# Substitutions in a nanobody designed against an AlpA family protein

The starting design was a 117-residue nanobody, modelled against a bacterial AlpA family phage regulatory protein.

Target sequence: MSELRLYRLADIIGDKKQGIKPIIPVGRSSWYRGVQDGRYPKPVMLTKATPAWRSDEIDALIEKVSQESAAQR

Starting nanobody: EVQLVESGGGLVQTGGSLRLSCTASGSLSSALFMGWYRQVPGTQYELVAGILFRGRTNYEDSVKGRFTISRDNAKNTLYLQMNSLKPEDTGMYYCAGLSFGRWQHSWGQGTQVTVSS

The predicted pose of the binder on its target:
């Protein structure tokens, strides 16, 4: 079982300036819309202004997409 | 662009074992997710086993305890060890991967597994 880690937004959607490749290649607005709509996991708030996402929930999203890709092939 | 080539399929008796291999043209360490999928022609593909870049594995319920997914980064190869095979495991098995920065799977050509009674 992998260790639980917390991802920051840039770890998820990438950051070209920092050379971080996206896991989920969507824009910031699209990411937060998905969070609001329940399509993407809700963040854990490390501070009032510092959201982070649980790695196990991001892993589950990747698995869900990979299962859905099979159905769409 | 990653190219994937499967091997190791064949005809095997019920209760037998097979080991499938998938060799990638690019480094497996750049893969966000790698998985083995299977299909009986005319049906939907199903994810049999997957492994995430962080090492977490996932298995279809019907194969848990019988199949093991693994990877060897030095050989750039993904494996599926299939034990205690049943006729219902018969199908075309595909290797597929999801790379960092892309939200689209790359697929291999498939390898046939046939399990006889």

All structures and binding effects described here were computed, not measured. Numbering runs sequentially along each chain, without an antibody scheme, and residues belong to the nanobody unless assigned to the target.

The nanobody lay along the target's C-terminal helix. In CDR2, Arg54 and Arg56 formed salt bridges with target Asp59 and Glu63, while Leu52 rested against both acids and target Ile62. CDR1 placed Leu32 against target Ile23 and Ile62, and Phe33 against target Ser66. CDR3 reached the target's Lys21–Pro25 loop through Phe100, Gly101 and Trp103, and its His105 hydrogen-bonded to target Ser66 and Ser69. Framework Tyr37, Tyr45, Leu47 and Trp107 covered the helix's far end.

Each design was compared with the reference, the best design up to that point, beginning with this one.

## L52F+N58Y+F100I

L52F+N58Y+F100I was predicted to be damaging. Leu52 and Asn58 had both touched target Glu63, and Phe100 had met target Lys21 and Ile23. Two new rings may have crowded the helix, but no reliable binding arrangement emerged to show this.

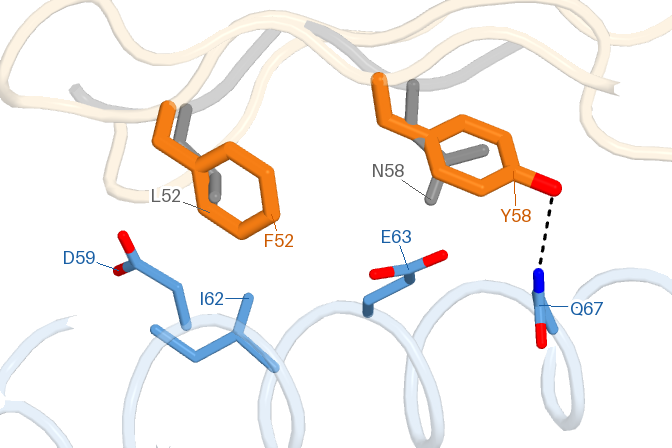
L52F and N58Y near target Asp59, Ile62, Glu63 and Gln67, with old side chains gray, new ones orange and target residues blue. Each close-up shows one of several predicted models, with close polar atoms joined by dashes; a bond that most other predictions lack is treated as absent in the text.

## L52I+T57I+G101S

The prediction for L52I+T57I+G101S was also damaging. Thr57 had no steady contact, whereas Gly101 had made a backbone hydrogen bond with target Pro22. Serine restricts the backbone more than glycine, and isoleucine branches earlier than leucine, but the complex was too uncertain to implicate either.

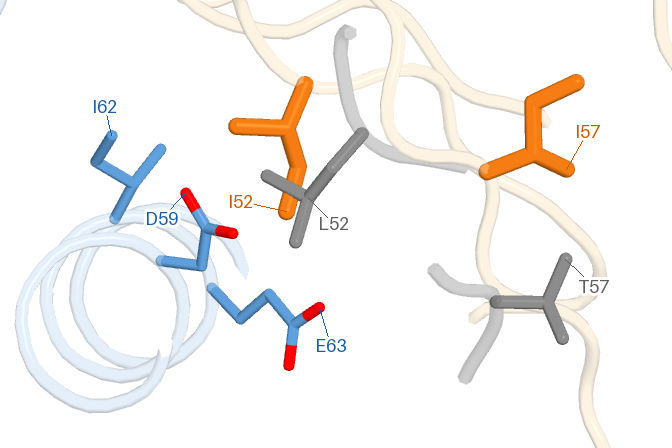
L52I and T57I beside target Asp59, Ile62 and Glu63.

## N58S+F100P+H105N

N58S+F100P+H105N was predicted to be strongly advantageous and became the reference. Ser58 hydrogen-bonded to target Glu63, which asparagine had only touched. Pro100 lay against target Pro25, replacing phenylalanine's contacts with target Lys21 and Ile23. Asn105 bonded to both the side chain and backbone of target Ser66, and through its own backbone to target Ser69.

Nearby, Tyr37 gained hydrogen bonds to target Ser66 and the target Gln67 backbone, although Gly101 lost its bond to the target loop. Smaller polar side chains plausibly let the nanobody fit the helix more closely, but no substitution could be credited alone.

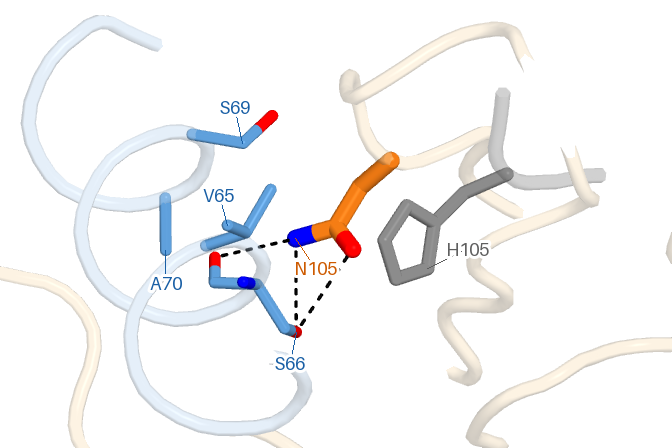
H105N with target Val65, Ser66, Ser69 and Ala70.

## F33V+L52H+R56T+W103F

F33V+L52H+R56T+W103F was predicted to be severely damaging, and the nanobody could not be placed with confidence. In the reference, Phe33 covered target Glu63 and Ser66, Trp103 covered target Ile24 and Val65, and Arg56 now paired with target Asp59. The design shrank both aromatics, removed that charge and made position 52 polar, so several causes were possible.

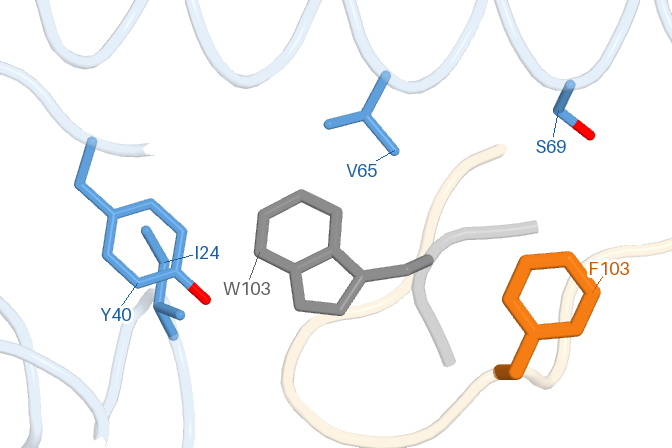
W103F, laid onto the reference pose, near target Ile24, Tyr40, Val65 and Ser69.

## F33D+F53N+L98K

Heavy damage was predicted for F33D+F53N+L98K, which gave no dependable model. Phe53 had lain against target Ile23 and Ile62, and Leu98 against target Ile62 and Val65. Polar or charged groups are costly to bury on such hydrophobic surface, and Asp33 may also have been repelled by target Glu63.

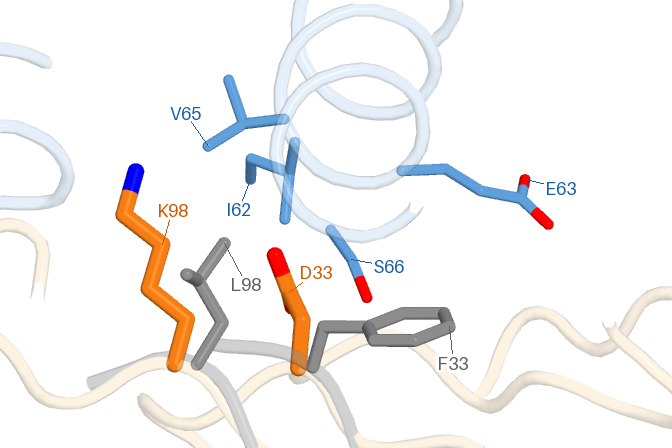
L98K and F33D, overlaid on the reference pose, with target Ile62, Glu63, Val65 and Ser66.

## F33W+L52I+R54S+G101E

F33W+L52I+R54S+G101E was predicted to be damaging. Trp33 kept phenylalanine's contacts and added target Ile62, while Ile52 retained leucine's contacts with target Asp59 and Ile62. Ser54 removed a positive charge near target Arg5 but only grazed target Asp59, and Glu101 found no steady partner. These contacts did not explain the decline.

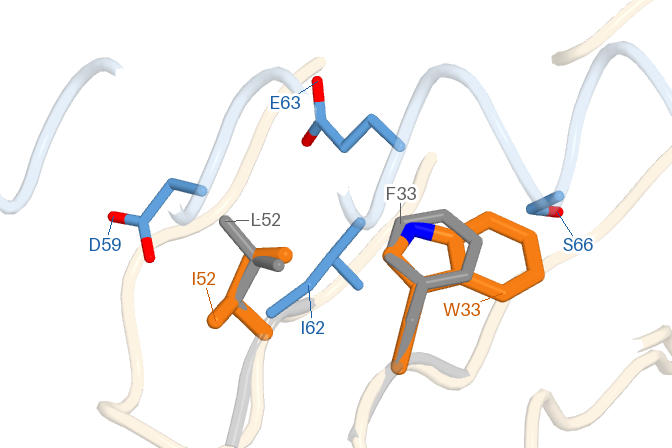
F33W and L52I against target Asp59, Ile62, Glu63 and Ser66.

## L32E+L52Q+R56Y

With L32E+L52Q+R56Y, the predicted effect was very damaging and the binding mode unresolved. Glutamate replaced the leucine that had touched target Ile23, glutamine put a long polar chain near target Ile62, and tyrosine could not reproduce arginine's salt bridge to target Asp59. Charge beside the target's isoleucine was one plausible liability.

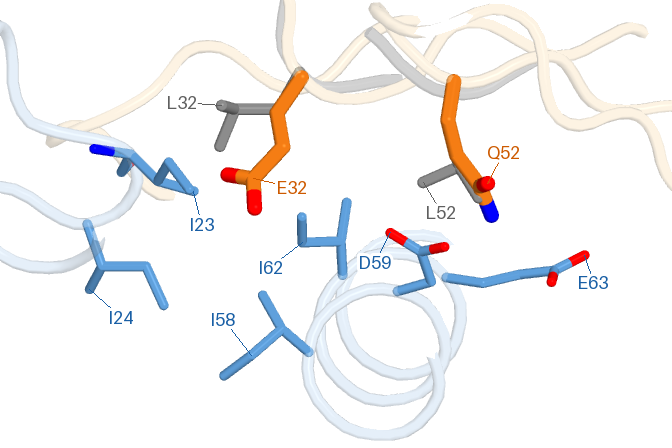
L52Q and L32E, superposed on the reference pose, near target Ile23, Ile24, Asp59 and Ile62.

## A31L+F33L+L52T

A31L+F33L+L52T was predicted to be highly damaging, with no trustworthy placement. Ala31 had made no steady contact, but Phe33 and Leu52 had together covered the target helix from Asp59 to Ser66. Shrinking both may have left that stretch poorly supported.

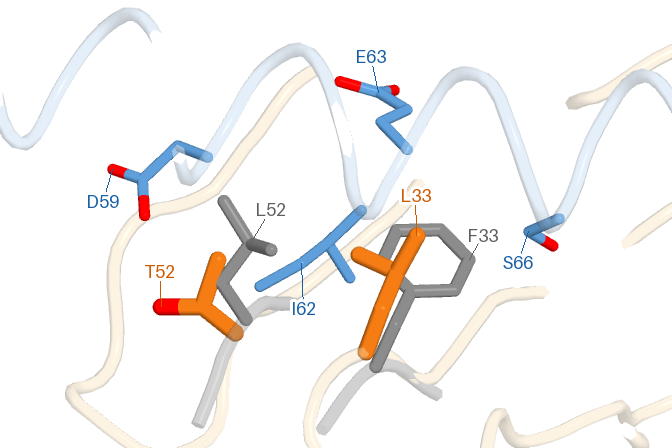
F33L and L52T, laid onto the reference pose, with target Asp59, Ile62, Glu63 and Ser66.

## F53V+R54H+N105S

F53V+R54H+N105S likewise carried a prediction of severe damage, and its position on the target was uncertain. Valine offered less surface than phenylalanine for target Ile23 and Ile62, while histidine shortened the reach of position 54. Serine may have been too short to preserve Asn105's bonds to target Ser66.

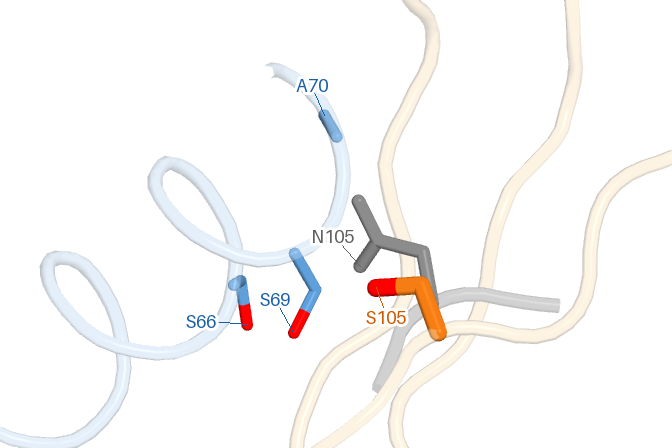
N105S beside target Ser66, Ser69 and Ala70.

## F33S+L52I+F53Y

F33S+L52I+F53Y was predicted to be very damaging and yielded no credible complex. Ile52 had kept its contacts in an earlier design, which shifted suspicion toward its companions. Ser33 removed the ring covering target Glu63 and Ser66, and Tyr53 added a hydroxyl to the ring that had met the target's isoleucines.

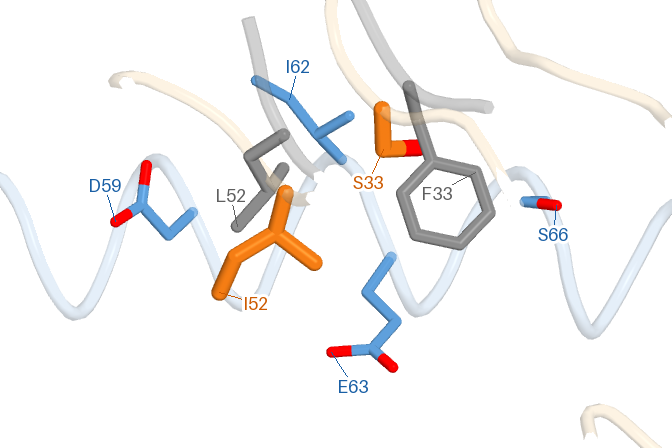
L52I and F33S, overlaid on the reference pose, near target Asp59, Ile62, Glu63 and Ser66.

## L98V+P100F+N105L

The combination L98V+P100F+N105L was predicted to be damaging. Val98 touched target Ser66 instead of target Ile62 and Val65, while Phe100 met target Pro22 and Pro25. Leu105 reached target Ala70 and kept the backbone bond to target Ser69, but could not hydrogen-bond to target Ser66. Tyr37 lost its bonds to that serine too, suggesting that added nonpolar contact did not repay the polar loss.

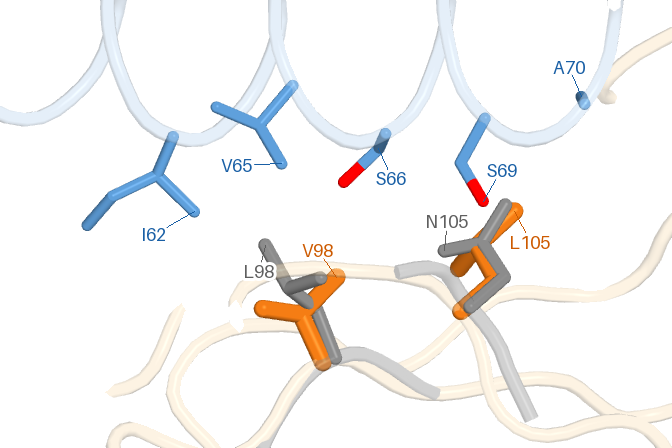
N105L and L98V with target Ile62, Val65, Ser66, Ser69 and Ala70.

## L52T+G101D+W103L

L52T+G101D+W103L was predicted to be advantageous and became the reference. Thr52 gave up leucine's contact with target Ile62 but hydrogen-bonded to target Asp59, a natural partner for a hydroxyl. Leu103 rested on target Pro25, whereas tryptophan had met target Ile24 and Val65. Asp101, like glycine, merely brushed target Pro25.

L52T had earlier appeared in a much poorer design alongside A31L and F33L, so its value may have depended on keeping Phe33.

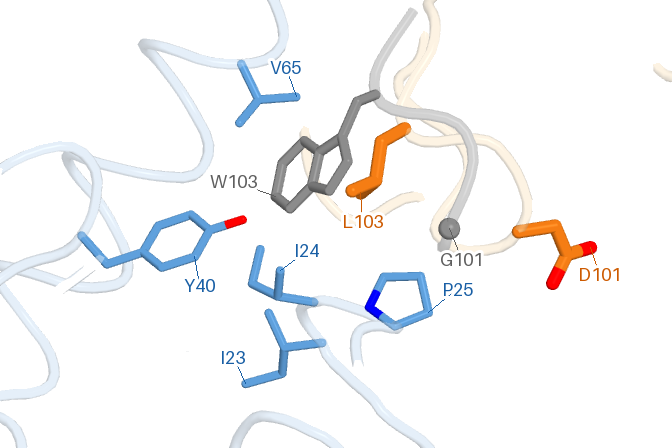
W103L and G101D near target Ile23, Ile24, Pro25, Tyr40 and Val65.

## L32E+T52F+F53S+L103N

Severe damage was predicted for L32E+T52F+F53S+L103N, and no convincing pose was found. Leu32, Phe53 and Leu103 had supplied nonpolar cover for target Ile23, Ile62 and Pro25, and all became polar. Phe52 meanwhile lacked the hydroxyl that had bonded to target Asp59. Each change plausibly mismatched its surroundings.

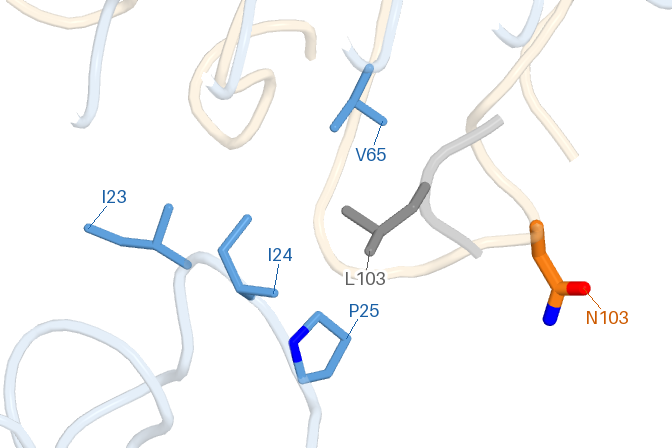
L103N, laid onto the reference pose, with target Ile23, Ile24, Pro25 and Val65.

## T52K+R56N+L103V+N105Y

T52K+R56N+L103V+N105Y was predicted to be strongly damaging, leaving the interface undefined. Long lysine and bulky tyrosine replaced compact hydrogen-bonding partners of target Asp59 and Ser66, and may not have fitted. Asn56 and Val103 also shortened side chains that had touched target Asp59 and Pro25.

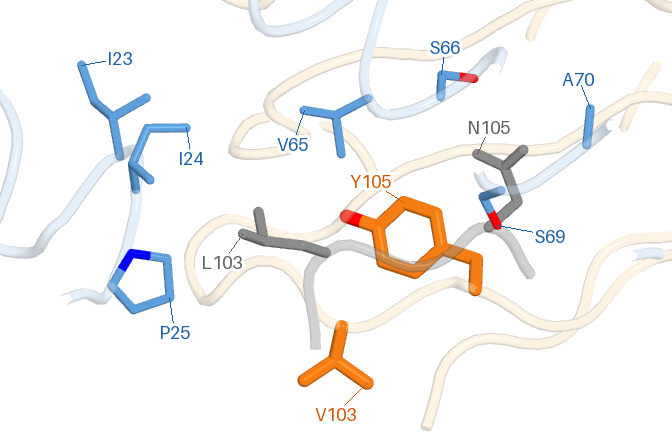
N105Y and L103V, superposed on the reference pose, near target Pro25, Val65, Ser66 and Ser69.

## R54N+S58Y+L103F+N105D

R54N+S58Y+L103F+N105D was also predicted to be highly damaging, without a reliable complex. In this reference, Arg54 formed a salt bridge with target Asp59 and hydrogen-bonded to target Ser55 and the target Glu3 backbone. Asparagine lacked that charge and reach. Tyr58 and Phe103 added bulk, while Asp105 lacked asparagine's side-chain hydrogen-bond donor, probably needed at target Ser66.

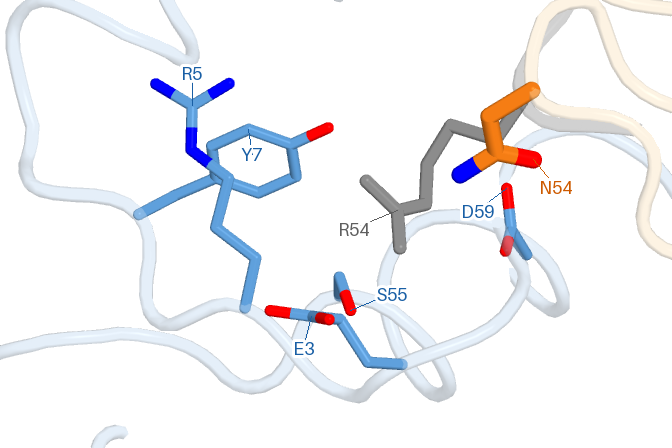
R54N, overlaid on the reference pose, with target Glu3, Arg5, Tyr7, Ser55 and Asp59.

## A31L+R56S+D101S+R102N

A31L+R56S+D101S+R102N was predicted to be advantageous and was carried forward as the reference. Ser56 touched target Asp59, as arginine had, and the other three new residues made no steady contact. Elsewhere, Arg54 gained contact with target Tyr7, and Gln104 hydrogen-bonded to target Ser69. The benefit may therefore have been indirect, through loop adjustment.

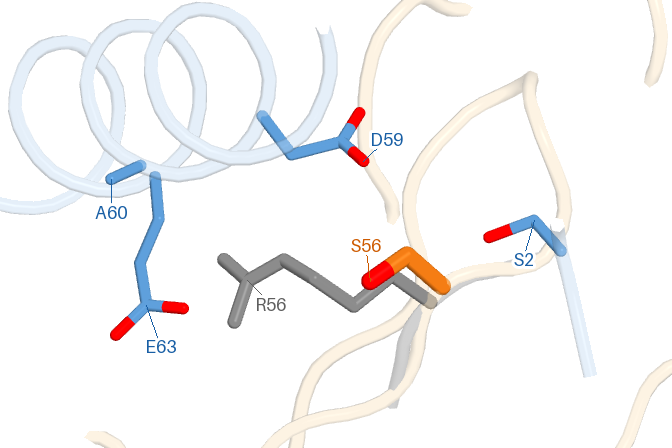
R56S near target Ser2, Asp59, Ala60 and Glu63.

## L32Y+F53H+S56Q+N105L

For L32Y+F53H+S56Q+N105L, the prediction was severely damaging. Tyr32 stayed against target Ile23 and bonded to the target Pro22 backbone, while the Gln56 backbone bonded to target Ser2. However, His53 only skimmed target Tyr7 and Ile62, giving up phenylalanine's cover of the isoleucines. With Leu105, the hydrogen bonds from positions 105 and 37 to target Ser66 again disappeared. The new peripheral bonds apparently could not offset these central losses.

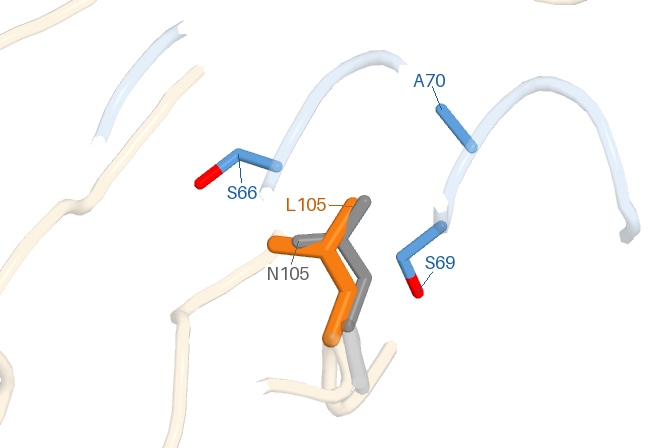
N105L beside target Ser66, Ser69 and Ala70.

## L32S+F53W+L103F

L32S+F53W+L103F was predicted to be damaging. Phe103 extended leucine's contact with target Pro25 to target Ile24 and Val65, and Ser56 gained a hydrogen bond to target Asp59. Yet Ser32 made only glancing contact where leucine had rested on target Ile23, and Trp53 kept that isoleucine but lost target Ile62. Poorer cover of this hydrophobic pair may have outweighed the gains.

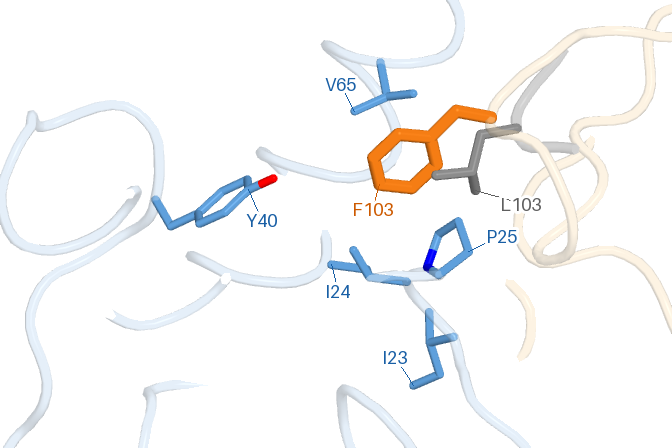
L103F with target Ile23, Ile24, Pro25, Tyr40 and Val65.

## The final design and the target's preferences

The best design overall came from N58S+F100P+H105N, then L52T+G101D+W103L, then A31L+R56S+D101S+R102N. It was predicted to be strongly advantageous relative to the start, with a confidently modelled interface.

Final nanobody: EVQLVESGGGLVQTGGSLRLSCTASGSLSSLLFMGWYRQVPGTQYELVAGITFRGSTSYEDSVKGRFTISRDNAKNTLYLQMNSLKPEDTGMYYCAGLSPSNLQNSWGQGTQVTVSS

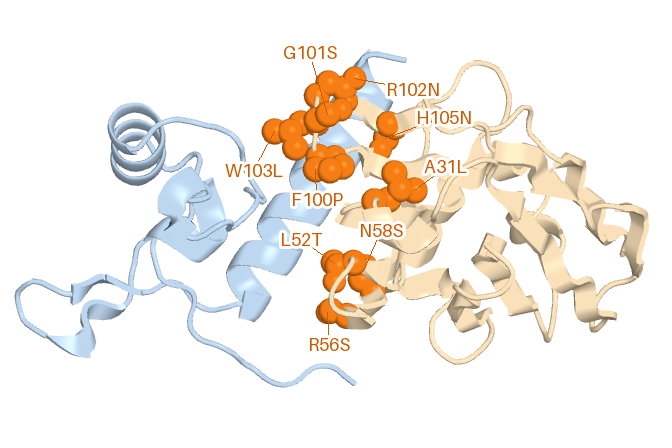
The final complex, with the target pale blue, the nanobody pale orange and side chains that differ from the start shown as orange spheres.

The predictions favored a hydrophobic center: Leu32 and Phe53 on target Ile23, Phe53 and Phe33 on target Ile62, Leu98 on target Val65, and Leu103 on target Pro25. Every design that replaced Leu32, Phe33, Phe53 or Leu98 fared worse, although these substitutions always came with others.

Along the helix, the predictions favored compact hydrogen-bonding side chains: Thr52 for target Asp59, Ser58 for target Glu63, and Asn105, alongside Tyr37, for target Ser66. Arg54 supplied a long, positively charged partner for target Asp59, whereas position 56 did not need a charge. Framework Tyr45 and Trp107, never varied, held target Arg73.

The patterns to avoid, on these predictions, were polar or charged groups against the target's isoleucines, loss of the ring at position 33, bulky side chains at positions 52 and 58, and replacements at position 105 that give up the hydrogen bonds to target Ser66.